A single leucine, set in a loop of a bacterial putative MbtH-like protein, draws a cluster of antibody side chains around it. Nearby on this target lie an acidic helix and a patch of tryptophan and proline rings. The binder is an antibody Fv, altered one swap at a time. Every structure and every verdict on binding here comes from prediction, not measurement.

Target: MSTREHTAGPRVQVVVNHEEQYSIWPADREPPAGWTPVGVAGPEEECLDWIEAHWTDLRPLSLRRAMGAERVAAP

Starting design: VH: EVQLVESGAEVKKPGSSVKVSCKASGDTSNLYVISWVRQAPGQGLEWMGGIILFNGRANYAQKFQGRVTITADESTSTAYMELSSLRSEDTAVYYCARTDLIFGGLGPNPHGMDVWGQGTTVTVSS VL: QSALTQPASVSGSLGQSVTISCTGSSSDISGVYLISWYQQHPGKAPNLMIYDTNRASGVSNRFSGSKSGNTASLTISGLQAEDEADYYCSSQLRLTTFVFGGGTKLTVL

Here is the predicted structure of the unmutated complex.
């Protein structure tokens, strides 16, 4: 039994789109078209912690790919 | 609704350390990041690092890696920035600022640094 | 490794418009995503004006943000004397990580 199980607040789930952008959605509702659950649900704080740890570049995937194609130097 | 109040001005000698506090008050139930930003006299803004208040995870600008430590005490809604091995070039105003992490709806919703402390002047002189 | 480049100064006449640019490196344009703009009057803390392309709460509609390619722009229309200040762009690549441009001094003539 951890302190996370005693945290109050609405239950949410982490969702992702095809651009690898993340958000939260009510855990008891289907995500809208274009968004897929990642398999993480719980108190908002835990879901936001997961997002911060896994969403390490806020740029949409399409932009990251375009920038990678334009890169000419740097480590 | 959130207000950030920083600790008072500091006068320090080279080689010492300084620790500045940043207390959040008002509606502090939301999750947010506290960043530390400094500004030397006549110079621009410089981001030093930031911390997620509830889990204590911090990230630092490369320039300050190894000299700055950012910590948080969630129970008092207070963040701290400690800068070690002070030099005269560290004379600056040190600001704390927050970014709200609460996402309503879909997509990323960061609002930039929307609340700032009043600034803490740190003077490093021999 | 991206840097945000701003002009050191810009000027405009009362009632006119001025645009301040914030340009990322052409070889690494990561610095122009989620650009925010801050206004700072002497002796005061910075104040958020624009986050991405949205005005912050309470900010006049004379302030607008835009971006094209690797350049973000802050446009101030109907210049007023109190608009004279320093302006900084910043980018955000992670939820906890920011970088600032060098700042632009706006002089209102």

Numbering runs sequentially along each chain. Binder residues carry the prefix VH or VL, and all others belong to the target.

## VH Gly107→Phe

Applied to the starting design, VH Gly107→Phe is predicted to be binding-neutral. The CDR-H3 glycine only grazes Tyr22, Ser23 and Trp35, whereas phenylalanine rests against Ser23, Trp25 and Pro32. The added packing brings no evident benefit, and glycine stays.

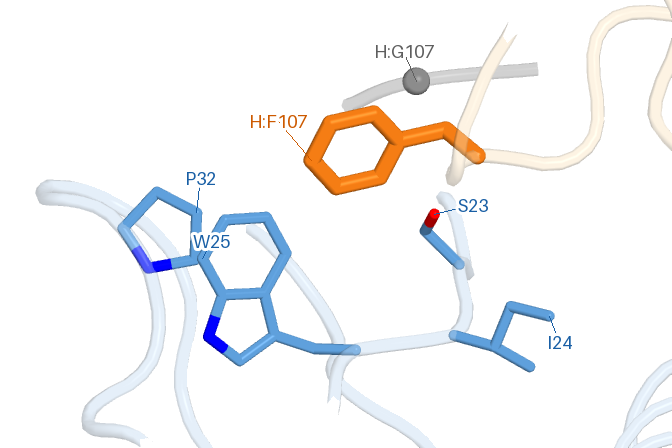
VH Gly107→Phe, with the old binder overlaid on the new pose, shows the old residue in gray, the new in orange, and target Ser23, Trp25 and Pro32 in blue. The close-ups each come from a single predicted structure, whose polar contacts are dashed; only those that persist from model to model count as bonds in the text.

## VH Leu106→Val

VH Leu106→Val is expected to leave the binder holding the target about as tightly. This CDR-H3 leucine lies on the rings of Trp25, Pro32 and Trp35. A shorter hydrophobic side chain may suffice, but the mutant cannot be placed reliably and is not adopted.

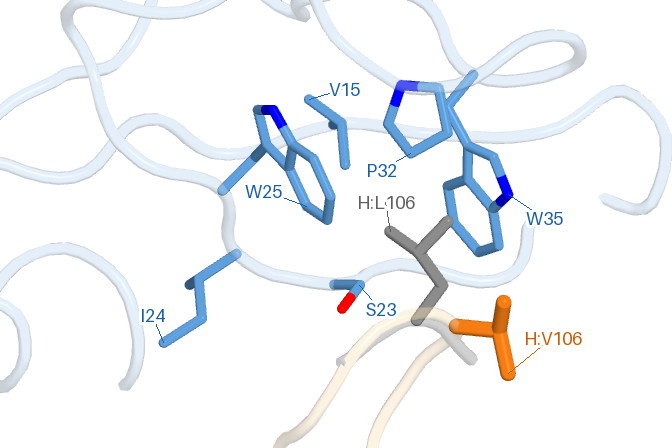
VH Leu106→Val is shown with target Trp25, Pro32 and Trp35.

## VL Arg94→Trp

With VL Arg94→Trp in place, modelled engagement of the target is worse than in the starting design. The CDR-L3 arginine forms a salt bridge with Glu52 and leans on Thr56. The mutant's pose is uncertain, but a rigid indole may fit poorly where a flexible chain lay. Arginine stays.

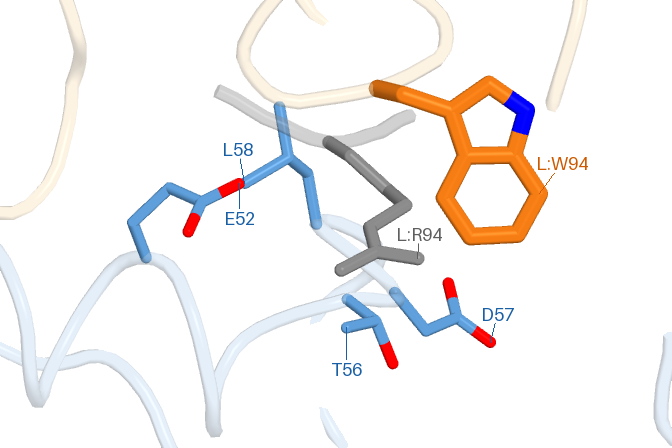
VL Arg94→Trp is shown with target Glu52, Thr56 and Leu58.

## VH Phe54→Asn

The predicted effect of VH Phe54→Asn is to keep affinity roughly unchanged. The CDR-H2 ring sits against Glu45 and Asp49 on the acidic helix, a polar surface that may offer an aromatic group little reward. Asparagine's placement is unresolved, and the swap is set aside.

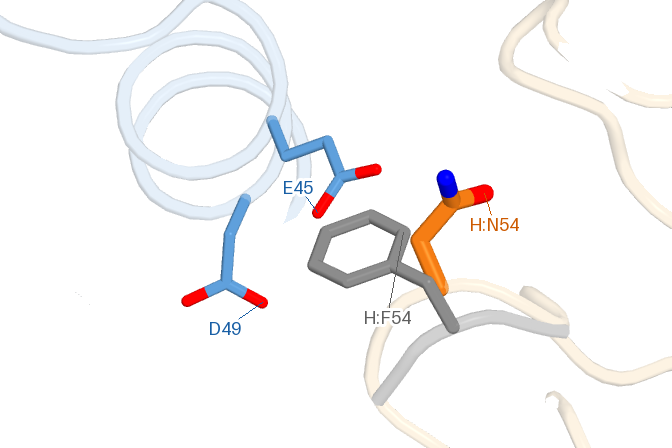
VH Phe54→Asn is overlaid on the earlier pose beside target Glu45 and Asp49.

## VL Leu93→Trp

According to the structural model, VL Leu93→Trp leaves binding essentially unaffected. This CDR-L3 leucine hydrogen-bonds to Leu58 backbone to backbone, which a different side chain could plausibly allow. The mutant's geometry is too uncertain to confirm this, and leucine remains.

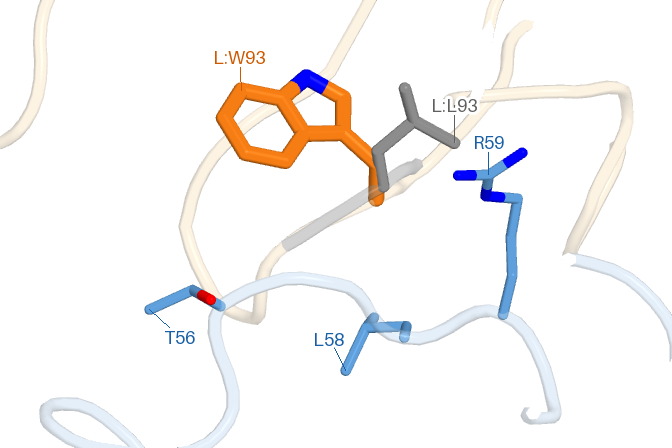
VL Leu93→Trp is shown with target Thr56, Leu58 and Arg59.

## VL Arg94→Thr

Applied to the best design so far, still the starting one, VL Arg94→Thr is computed to be neutral. Threonine keeps the contact with Thr56 but gives up the salt bridge to Glu52. The charge therefore seems dispensable, and tryptophan's penalty more likely reflects bulk. The swap is not kept.

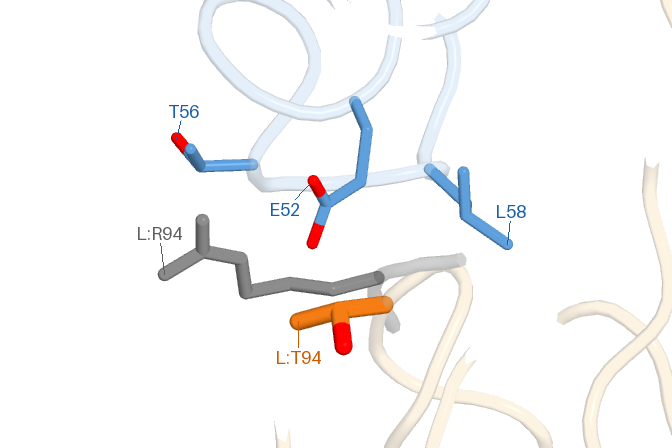
VL Arg94→Thr is shown with target Glu52, Thr56 and Leu58.

## VL Tyr33→Met

VL Tyr33→Met is expected to leave the target bound less tightly. The CDR-L1 tyrosine spreads across Leu58, Arg59, Pro60 and Leu63. No dependable pose emerges for methionine, but a slender chain probably cannot replace that broad, flat surface. Tyrosine is retained.

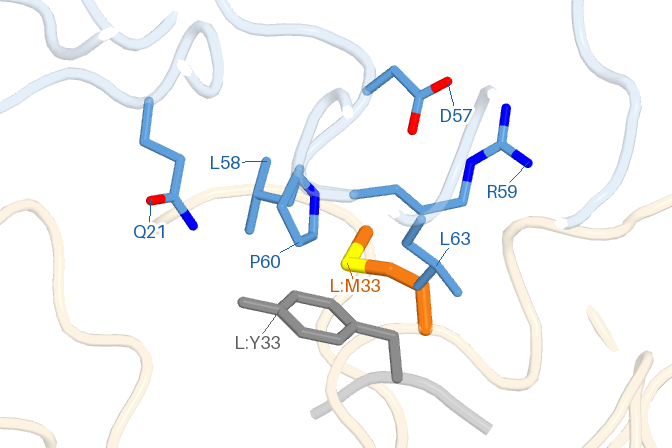
VL Tyr33→Met is shown with target Leu58, Arg59, Pro60 and Leu63.

## VH Leu106→Trp

With VH Leu106→Trp in place, the target is predicted to be engaged about as well as before. Whether the indole takes over leucine's seat on Trp25, Pro32 and Trp35 is unclear. Together with valine, it suggests a position tolerant of hydrophobic groups of different sizes. Leucine stays.

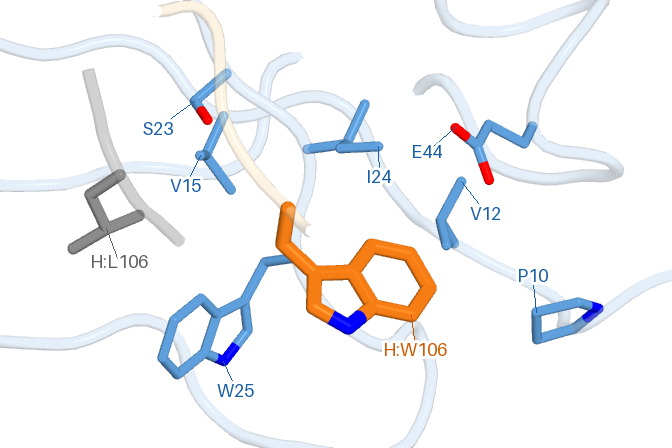
VH Leu106→Trp is overlaid on the earlier pose near target Val15, Ser23 and Trp25.

## VL Leu95→Gly

Here is what VL Leu95→Gly does to this binder: it lowers predicted affinity. The CDR-L3 leucine touches both Glu52 in the helix and Leu58 in the loop. Removing its side chain probably costs that packing and may loosen CDR-L3, although the mutant's structure is in doubt. The swap is dropped.

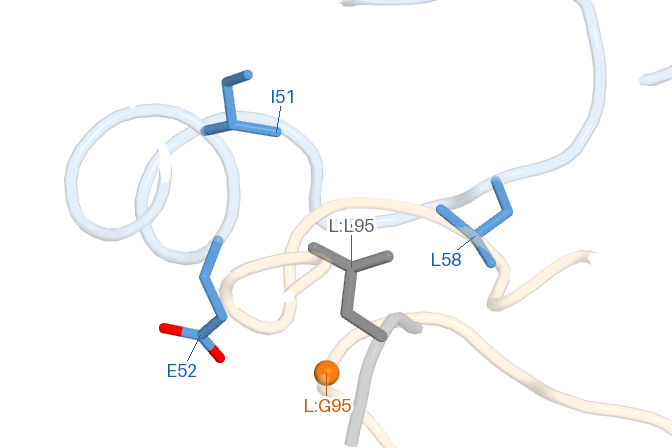
VL Leu95→Gly is overlaid on the earlier pose beside target Ile51, Glu52 and Leu58.

## VH Arg57→Tyr

According to the model, VH Arg57→Tyr decreases binding. The CDR-H2 arginine makes salt bridges with Asp49 and Glu52. Tyrosine's position is not established, but it has no charge to offer these carboxylates, which probably explains the loss. Arginine is kept.

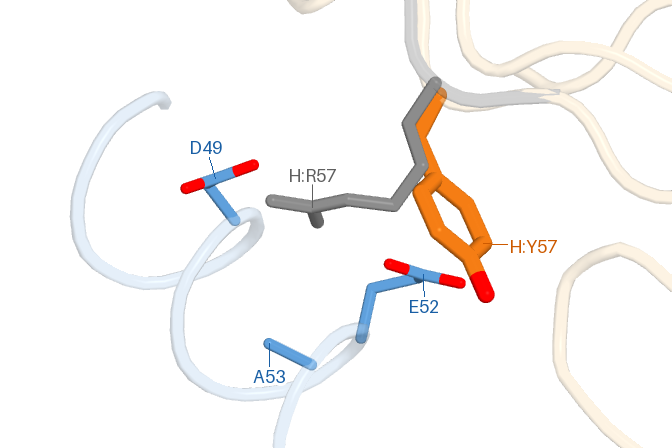
VH Arg57→Tyr is overlaid on the earlier pose beside target Asp49, Glu52 and Ala53.

## VL Asp28→Asn

Applied to the best design so far, VL Asp28→Asn is neutral for predicted binding. The CDR-L1 aspartate brushes Arg59 and Met67, while asparagine finds no lasting contact. The pose shifts, parting VH Leu106 from Pro32 and Trp35, and VL Leu95 from Leu58. The contacts do not explain why these losses cost so little. Aspartate stays.

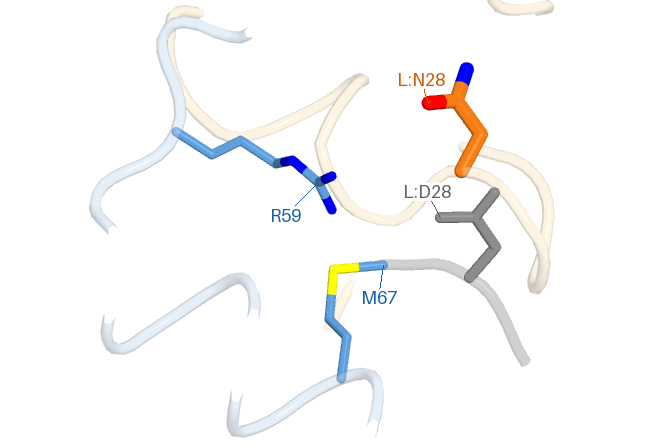
VL Asp28→Asn is shown with target Arg59 and Met67.

## VL Ser30→Gly

VL Ser30→Gly is expected to leave the binder gripping the target more tightly. The CDR-L1 serine presses against Arg59 and Met67, which glycine only skims, while elsewhere VH Asn30 gains a hydrogen bond to Glu45. Glycine's small size or backbone freedom may let the Fv settle more favorably. This mutant becomes the best design so far.

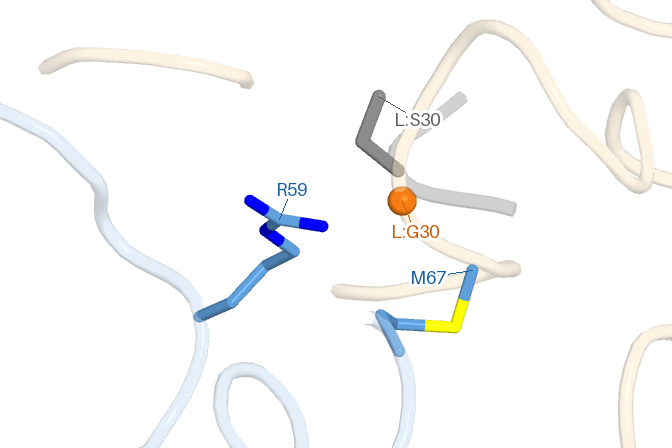
VL Ser30→Gly is shown with target Arg59 and Met67.

## VH Pro108→Phe

With VH Pro108→Phe added, modelled engagement is better than with VL Ser30→Gly alone. The CDR-H3 proline contacts Gln21 and Trp55, whereas phenylalanine lies against Trp55 and Leu58, a hydrophobic pairing that should suit its ring.

Elsewhere, VH Leu31 gains contact with Glu45, VH Phe103 meets Ile51, and the VH Gly107 backbone hydrogen-bonds to Ser23. Releasing proline's constraint on the loop may therefore contribute too. The swap is carried forward.

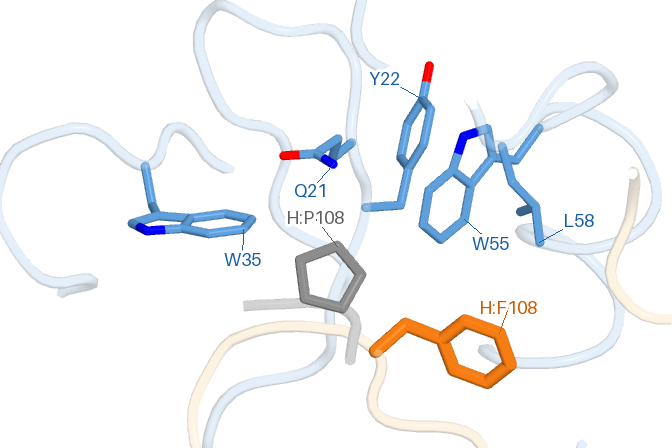
VH Pro108→Phe is shown with target Gln21, Trp55 and Leu58.

## VL Gly31→Leu

The computed effect of VL Gly31→Leu on this double mutant is to keep affinity about the same. The CDR-L1 glycine lightly touches Leu63 and Met67, and leucine merely grazes Arg59, although VL Tyr33 regains contact with Leu63. The position seems too peripheral to reward a larger side chain, and glycine stays.

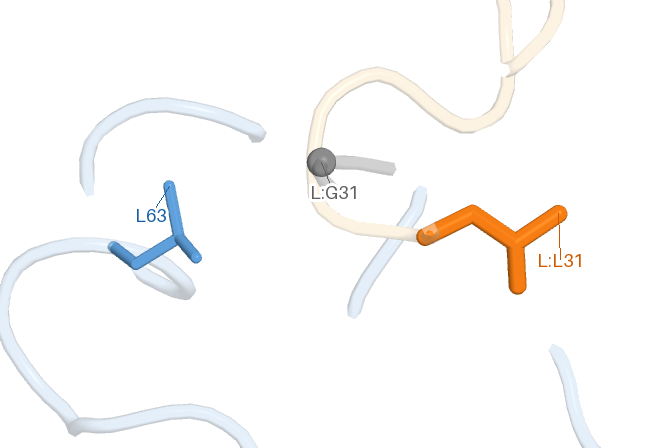
VL Gly31→Leu is shown with target Leu63.

## VH Leu31→Lys

According to the model, VH Leu31→Lys increases binding over the best design so far. The CDR-H1 leucine rests on Glu44, Glu45 and Leu48. Lysine preserves the packing against Glu44 and Leu48 and forms a salt bridge with Glu45. A hydrocarbon stem with a positive tip apparently suits this helix, even though VH Phe54 loses touch with Asp49. The swap is kept.

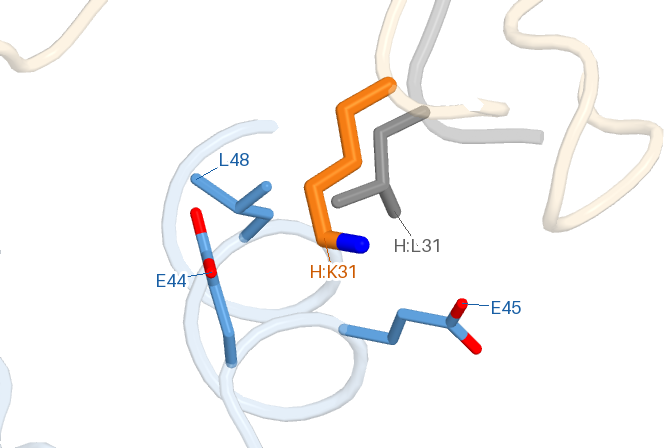
VH Leu31→Lys is shown with target Glu44, Glu45 and Leu48.

## VL Gln92→Tyr

Applied to the resulting triple mutant, VL Gln92→Tyr strongly disfavors predicted binding. Glutamine and tyrosine both sit against Leu58 from this CDR-L3 position, so the contacts do not account for the large drop. Crowding by the ring is one possibility. Glutamine is retained.

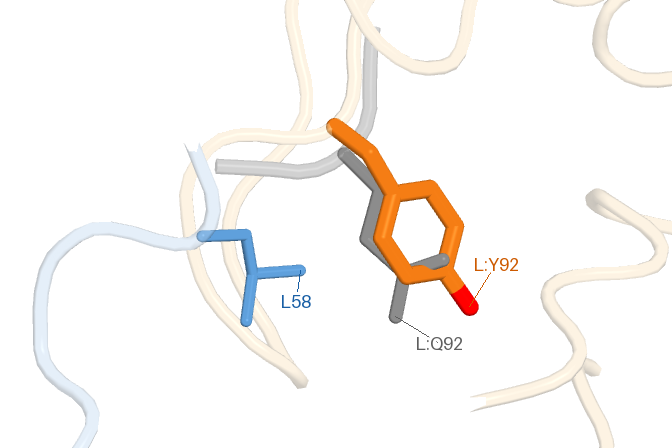
VL Gln92→Tyr is shown with target Leu58.

## What the target wants

The best design overall combines VL Ser30→Gly, VH Pro108→Phe and VH Leu31→Lys. It is predicted to bind far better than the starting design, with moderate confidence in the modelled interface.

Final design: VH: EVQLVESGAEVKKPGSSVKVSCKASGDTSNKYVISWVRQAPGQGLEWMGGIILFNGRANYAQKFQGRVTITADESTSTAYMELSSLRSEDTAVYYCARTDLIFGGLGFNPHGMDVWGQGTTVTVSS VL: QSALTQPASVSGSLGQSVTISCTGSSSDIGGVYLISWYQQHPGKAPNLMIYDTNRASGVSNRFSGSKSGNTASLTISGLQAEDEADYYCSSQLRLTTFVFGGGTKLTVL

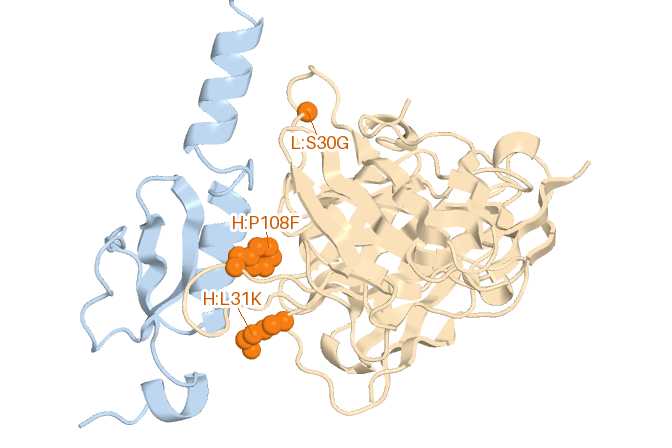
The final complex shows the target in pale blue and the binder in pale orange, with the changed side chains as orange spheres.

The predictions favor a binder that surrounds Leu58. In the final model, VH Phe108 and VL Tyr33, VL Leu34 and VL Gln92 enclose it, and VL Leu93 bonds to its backbone. Aromatic rings are preferred at VH 108 and VL 33, and leucine over glycine at VL 95, which now rests on Ile51 and Glu52. Glycine is favored at VL 30, where the backbone ends up hydrogen-bonded to Arg59.

Along the acidic helix, the predictions favor long, positive side chains, with VH Lys31 facing Glu45 and VH Arg57 facing Asp49. Charge appears optional at VL 94, and extra bulk at VH 106 or VH 107 earns nothing evident. They argue against trading VH Arg57 for tyrosine and against large rings at VL 94 and, above all, VL 92.